Editing a minibinder against VasD

The target is the type VI secretion system protein VasD from Cohaesibacter: MRTRLMLLAAALLFALAGCNGPSATTVNISAAGSANMNGGAPVKLKVFYLKSAGNFASADFFALFNKGSETLGDNLLGTDDIQMVPGRTANKSRSLATEPTAVGIVAAFRDIGGAKFLAVRRISPGQENNLKVIVSGNSVSIR

The starting design is a minibinder of 65 residues: MSLSLAKLVAEINIEAEDGDPEAVAEAVLKLFEKDGKKYRVMVIPQEEKNGKKYFQVFVYEVKEQ

Predicted starting complex, target first:
Amino acid sequence: MRTRLMLLAAALLFALAGCNGPSATTVNISAAGSANMNGGAPVKLKVFYLKSAGNFASADFFALFNKGSETLGDNLLGTDDIQMVPGRTANKSRSLATEPTAVGIVAAFRDIGGAKFLAVRRISPGQENNLKVIVSGNSVSIR
Amino acid sequence: MSLSLAKLVAEINIEAEDGDPEAVAEAVLKLFEKDGKKYRVMVIPQEEKNGKKYFQVFVYEVKEQ
């Protein structure tokens, strides 16, 4: 009994030692696409994990989509792509050892004139963050 | 930047040995720039097949101001 307890305590200490760095930031995205999104066509979302929200919403759409790393520089901590299908929900989970404070999303709508193709939201670094993304018509938003 | 005047004028599928979205965008823009109009492009990487890269490119004519 005591020998097994010492082994369990040692195993727990090794597990904690392996996680002694900063707490990971987890971002869970549930992206719901309406049947009418993007004129009834699939759409790709680009997800950006950011040090700061500051310059994301003012950035050029084409630069973000085509050369996001160059455009965002050191502000960019990671990216994901989400392929959306009309009327379906897509899920993406990402864990980062860094400390992102915001998530930015760009939607590749076919008709971008007058579209709401950008959304950004602050998140809590070192914690689990759950984001609902809604894609409908030519609009993307984060809850 | 205002996108209210952006009009889709072409959809292009590109197969390449290498490259990235920025290089593809520059190449496609050079094909369109000769008519004196302003163009922008959106480059969507596709799944890689048989060691080749695939890109879907949307070309937009934009009007300034």

The site on VasD includes the helical residues F61, F62, F65, N66 and E70, the loop residues K67, A108, F109, R110, I112 and F117, and the strand residue K44. It thus mixes aromatic and aliphatic surface with polar and charged groups. The starting design cannot be placed reliably on the target. All structures and effects on binding described here come from computation, and none has been measured.

What does Y60→V, in the binder's third strand, do to the starting design? The result scores below the start, and the edit is dropped. Valine gives up an aromatic ring and a hydroxyl, but neither version has a dependable pose, so the loss cannot be traced to a contact.

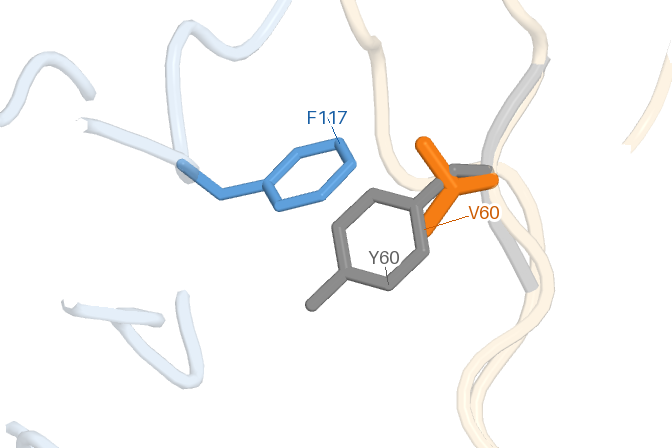
Y60→V near target F117, with the old binder laid onto the new pose; in close-ups the old side chain is gray, the new one orange and target residues blue. Each close-up shows one of several predicted models, with close polar atoms joined by dashes; some don't hold up in repeat predictions, and the text doesn't count them.

How does the binder fare with E11→F + E22→Q? It scores about level with the start, which stays in place. The edits remove negative charges from the first strand and the helix, and the binder's position remains uncertain.

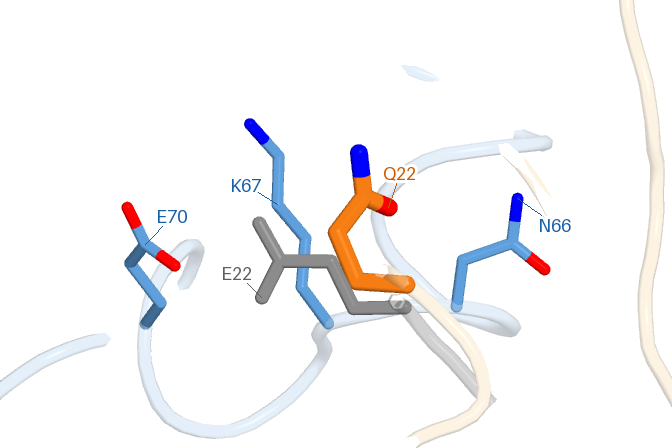
E22→Q with target N66, K67 and E70.

What comes of L8→F, in the first strand? The score hardly moves. The model now places the new ring against target R110, but that contact brings no clear gain, and leucine stays.

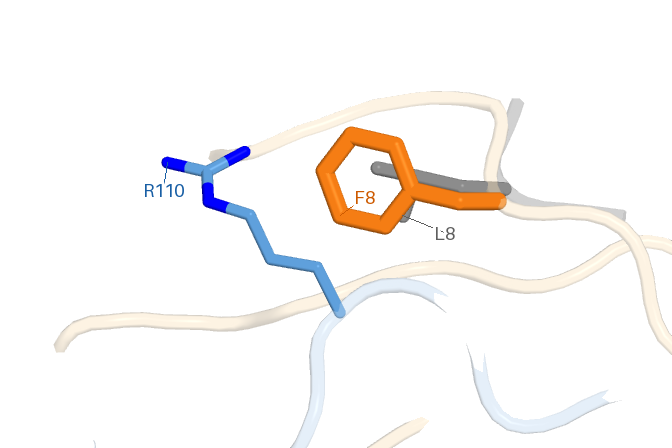
L8→F beside target R110.

How does S4→L + M42→N compare? This design scores below the start. A binder loop becomes more hydrophobic while the second strand gains a polar amide. With no trustworthy pose and two edits at once, the cause remains open.

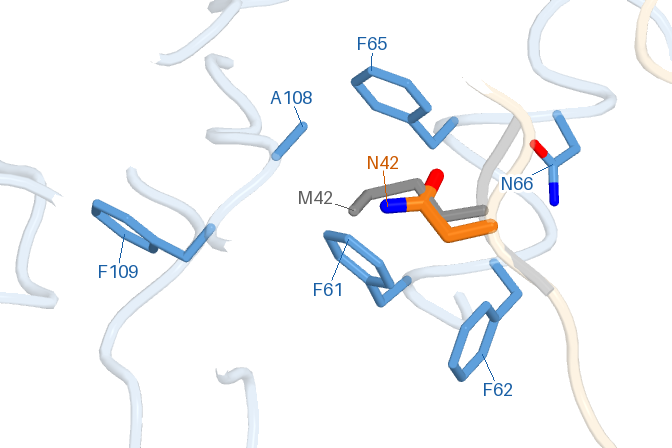
M42→N with target F61, F62, F65, N66, A108 and F109.

Does shortening an acid in the binder's helix, E22→D, matter? The design scores much like the start and is not kept. Aspartate holds the same charge closer to the backbone, and the binder still finds no definite placement.

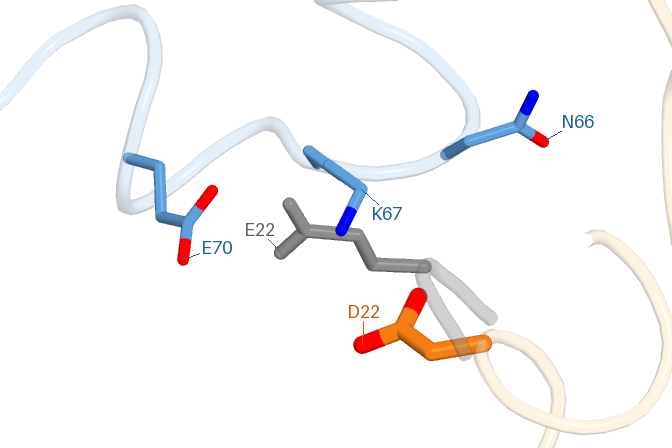
E22→D with target N66, K67 and E70.

What about L31→K, further along that helix? The score is essentially unchanged, so the start is retained. The lysine replaces a hydrophobic side chain with a charged one but makes no lasting contact with VasD, which fits a position away from the interface.

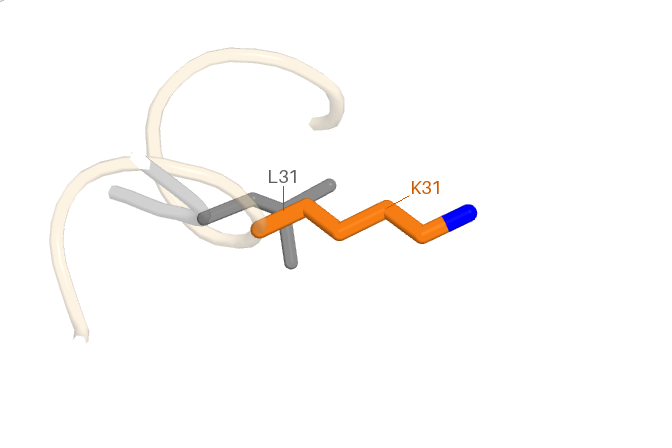
L31→K, with no target residue close enough to draw.

What happens when E11→W + M42→F puts aromatic rings on the first and second strands? The pair scores below the start and is discarded. The pose is unresolved before and after, so contacts cannot say which ring is responsible.

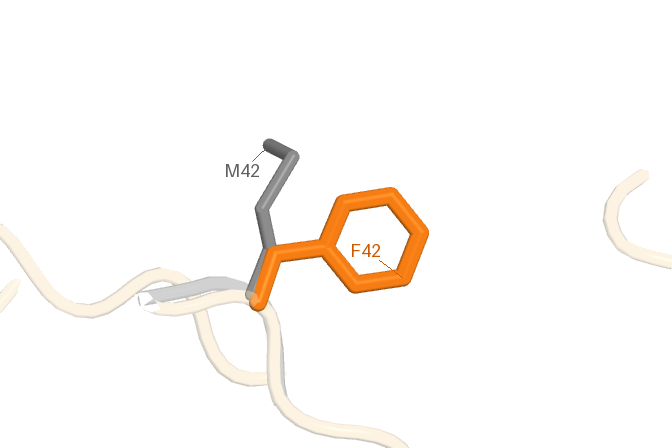
M42→F, with the old binder laid onto the new pose and no target residue near enough to draw.

Where does R40→Q + Y60→H land? It comes out roughly even with the start and is set aside. The second strand loses a positive charge and the third gets a smaller, more polar ring, with no reliable interface in which to interpret either change.

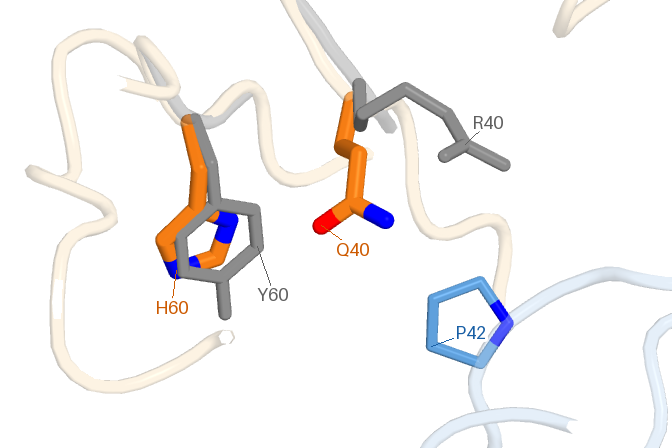
R40→Q + Y60→H with target P42, the old binder laid onto the new pose.

What is the effect of M42→A, in the second strand? It scores far above the start and becomes the best design so far. The binder now takes a well-defined pose, with A42 resting against target F65. A plausible inference is that a lone methyl group lets the strand lie close to the target's aromatic surface, where methionine needs more room. That also fits the earlier designs carrying asparagine or phenylalanine here, although each had a second edit. A42 is carried forward.

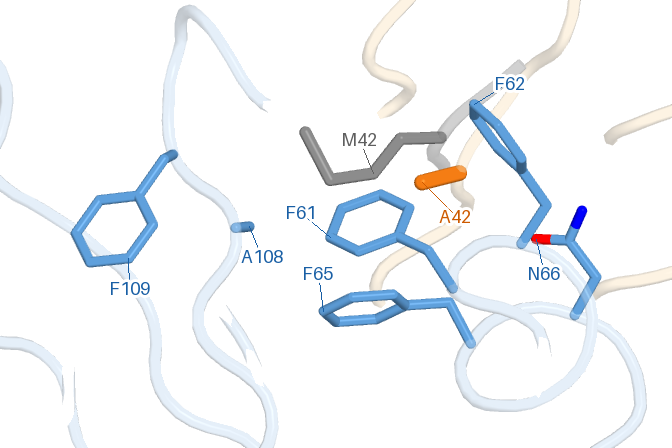
M42→A with target F61, F62, F65, N66, A108 and F109.

How does A42→N do at the same position? Asparagine scores far below the best design so far, and alanine stays. The contact with target F65 gives way to an uncertain pose. Asparagine is larger and more polar, and burying its amide among phenylalanines would probably cost hydrogen bonds to water without replacing them.

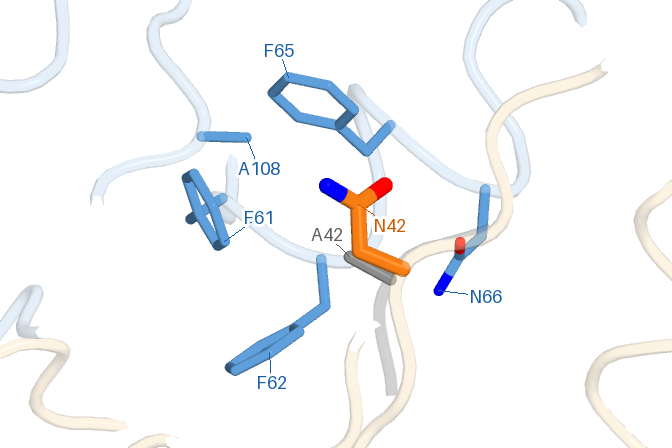
A42→N with target F61, F62, F65, N66 and A108.

What follows from A6→L + E11→D, both in the first strand? Together they score far above the best design so far, and both are carried forward alongside A42. Binder A6 lay against target I112 and shared a backbone hydrogen bond with it. L6 loses that bond but reaches target F62 as well as I112. Binder E11 had no persistent partner, whereas the shorter D11 lies against target R110 and forms a salt bridge with it.

The rest of the interface adjusts too. Binder A42 trades target F65 for F61 and F62, and binder E22 meets target K67. The backbone hydrogen bond between binder L8 and target R110 disappears, as does the packing of binder Y60 against target F61. Wider hydrophobic coverage and the new charge pair are both reasonable sources of the predicted gain, but neither edit is tested alone, so neither can take the credit.

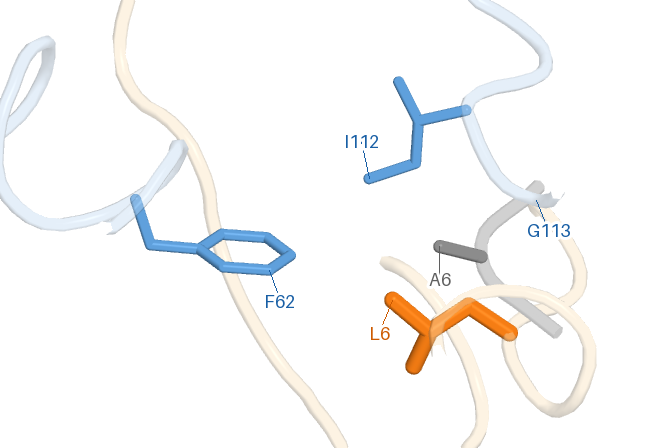
A6→L with target F62, I112 and G113.

How does L8→F behave in this new setting? It scores far below the best design so far and is dropped. The ring touches target R110, as leucine did, but binder D11 no longer packs against that arginine, and binder Y60 loses its hydrogen bond to the R110 backbone. New contacts from binder A42 to target F65 and from binder V43 to target N66 do not compensate. The ring seems to disturb its neighbours around R110. The same edit was neutral in the starting design, perhaps because there was no settled interface to disturb.

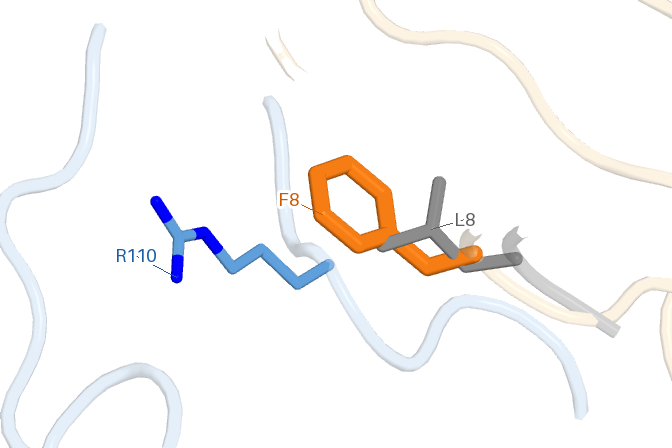
L8→F next to target R110.

What does I44→V do on the second strand? Valine scores below the best design so far, so isoleucine remains. Binder I44 touches target K44, F65 and A108, while valine, one carbon smaller, keeps K44 and F65 but misses A108. The extra reach probably fills space that valine leaves empty.

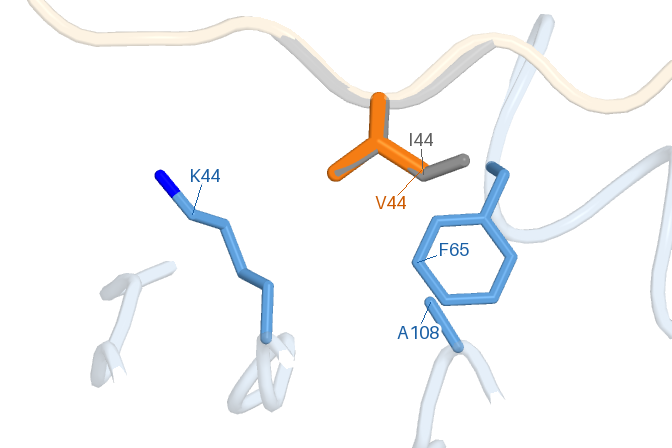
Binder I44→V with target K44, F65 and A108.

What if A42→M restores the original residue, now that L6 and D11 are present? The design scores far below the best design so far, and A42 is kept. Methionine touches target F65, A108 and I112 in addition to alanine's partners, F61 and F62. Yet binder L6 loses target I112, and target N66 loses its packing with binder P21 and its backbone hydrogen bond with binder E22. The long side chain appears to prop the surfaces apart. A residue can gain contacts of its own while costing the interface as a whole.

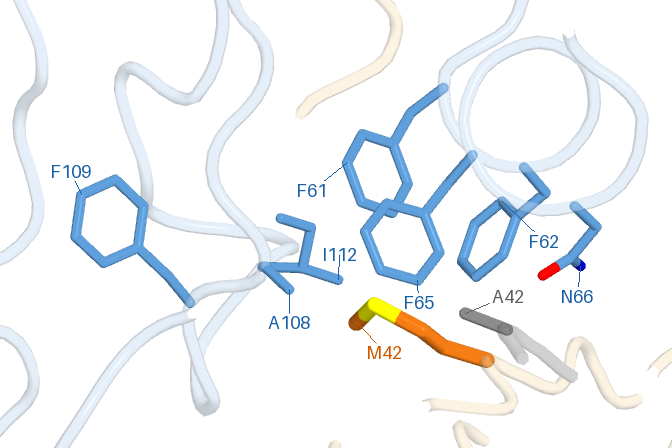
A42→M with target F61, F62, F65, N66, A108, F109 and I112.

How does the neighbouring edit V43→W turn out? It scores far below the best design so far and is not adopted. V43 uses its backbone to hydrogen bond with target N66, whereas W43 only grazes target F65 and N66. The pose shifts, taking away the contacts of binder P21 and E22 with N66, and that of E22 with target K67. The likely reading is that the bulky indole cannot fit while strand and helix stay seated around N66.

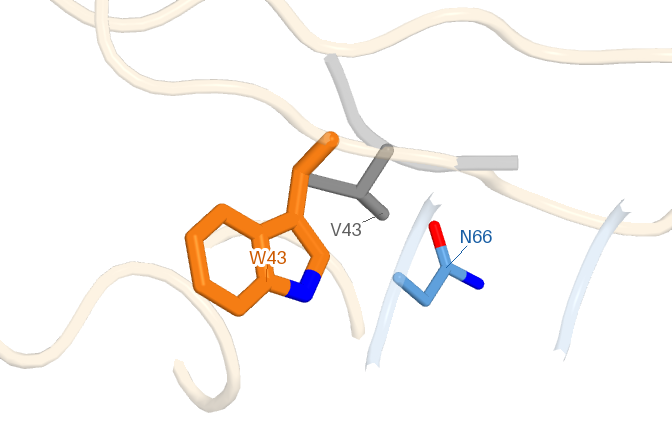
V43→W beside target N66.

Does exchanging isomers with L8→I make a difference? Isoleucine scores above the best design so far and is carried forward. Both side chains rest against target R110, so the contacts do not explain the gain. Isoleucine branches next to the backbone and generally suits strands, so it may steady this one without the bulk that phenylalanine brings.

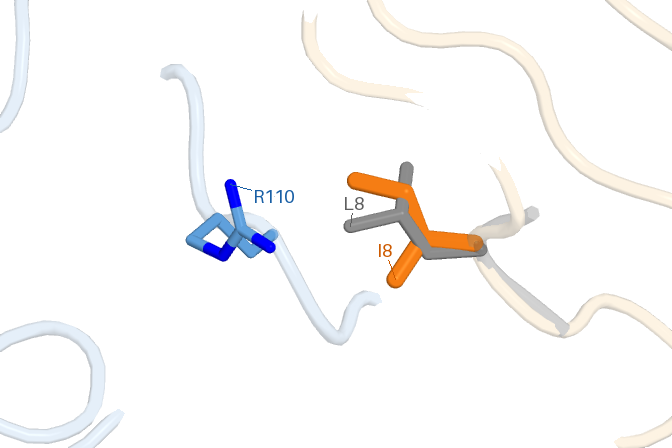
L8→I beside target R110.

What results from Q46→E, which adds a negative charge to the second strand? This design scores below the best design so far, and glutamine stays. Either residue only brushes target K44, and no salt bridge appears. The contacts leave the drop unexplained, but they show that a nearby opposite charge does not guarantee an ion pair.

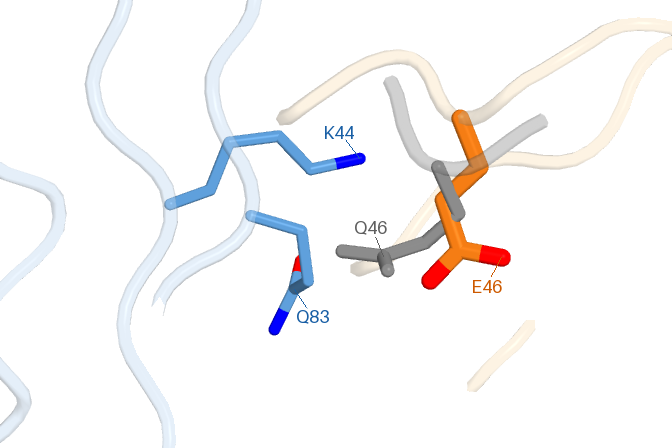
Q46→E with target K44 and Q83.

How does the binder respond to M1→S at its N-terminus? It scores on a par with the best design so far, and the edit is not retained. Neither residue stays in contact with VasD, consistent with a chain end that lies outside the interface.

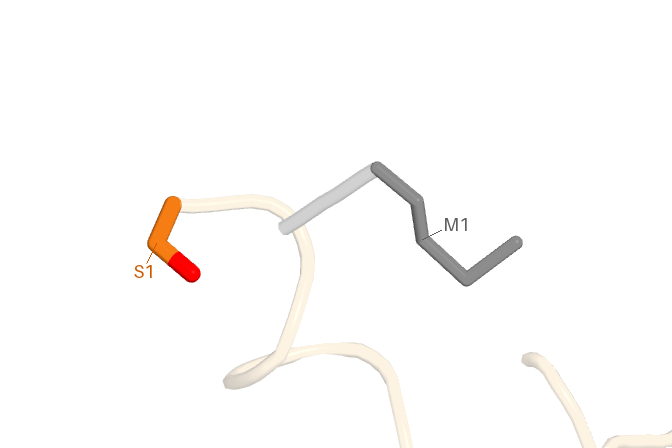
M1→S, with the old binder laid onto the new pose and no target residue within drawing range.

What does E22→A + F58→Y, in the helix and third strand, produce? The combination scores far below the best design so far and is discarded. A22 keeps the backbone hydrogen bond with target N66 and removes a negative charge close to target E70, but it gives up glutamate's packing against target K67. Binder F58 touched target A108 and R110, while Y58, with its added hydroxyl, keeps only A108. Either loss could outweigh any relief of charge repulsion, and the two cannot be separated here.

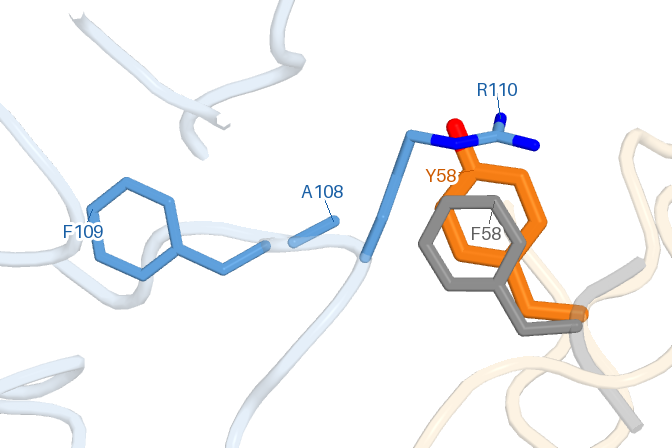
F58→Y with target A108, F109 and R110.

The best design overall carries A6→L + L8→I + E11→D + M42→A, scores far above the start and has a confidently predicted interface: MSLSLLKIVADINIEAEDGDPEAVAEAVLKLFEKDGKKYRVAVIPQEEKNGKKYFQVFVYEVKEQ

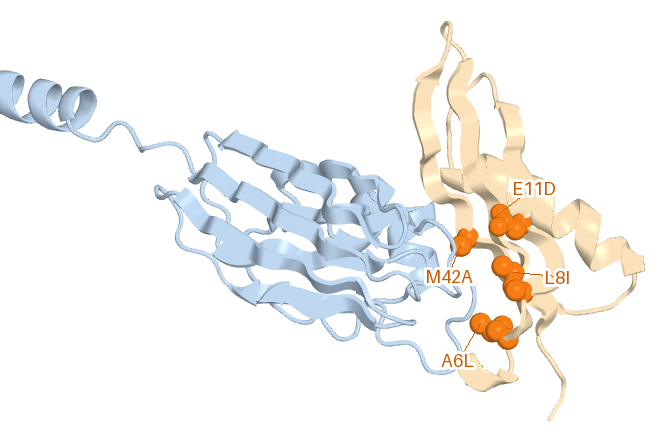
The whole final complex, with the target pale blue, the binder pale orange and the side chains that differ from the start as orange spheres.

Against this site, the predictions favor a binder whose second strand lies close to target F61, F62 and F65. Binder position 42 does best with a small nonpolar side chain, alanine among those tried, while position 44 benefits from the reach of isoleucine toward target A108. Target N66 is held by hydrogen bonds from the backbones of binder V41, V43 and E22, with P21 alongside. Hydrophobic cover continues with binder L6 on target F62 and I112, and with the untested binder L3 on target I112 and F117.

Around target R110, the favored arrangement has a branched aliphatic residue at binder position 8, preferably isoleucine, an aspartate at 11 whose benefit is seen only together with L6, and the aromatic rings of F58 and Y60. That tyrosine also hydrogen bonds to the backbone of target F109 and R110. The predictions disfavor larger or polar residues at binder position 42, tryptophan at 43, phenylalanine at 8 once the interface has formed, valine at 44, glutamate at 46, and alanine at 22 combined with tyrosine at 58. Above all, they disfavor added bulk that costs neighbouring residues their contacts with target N66 or R110.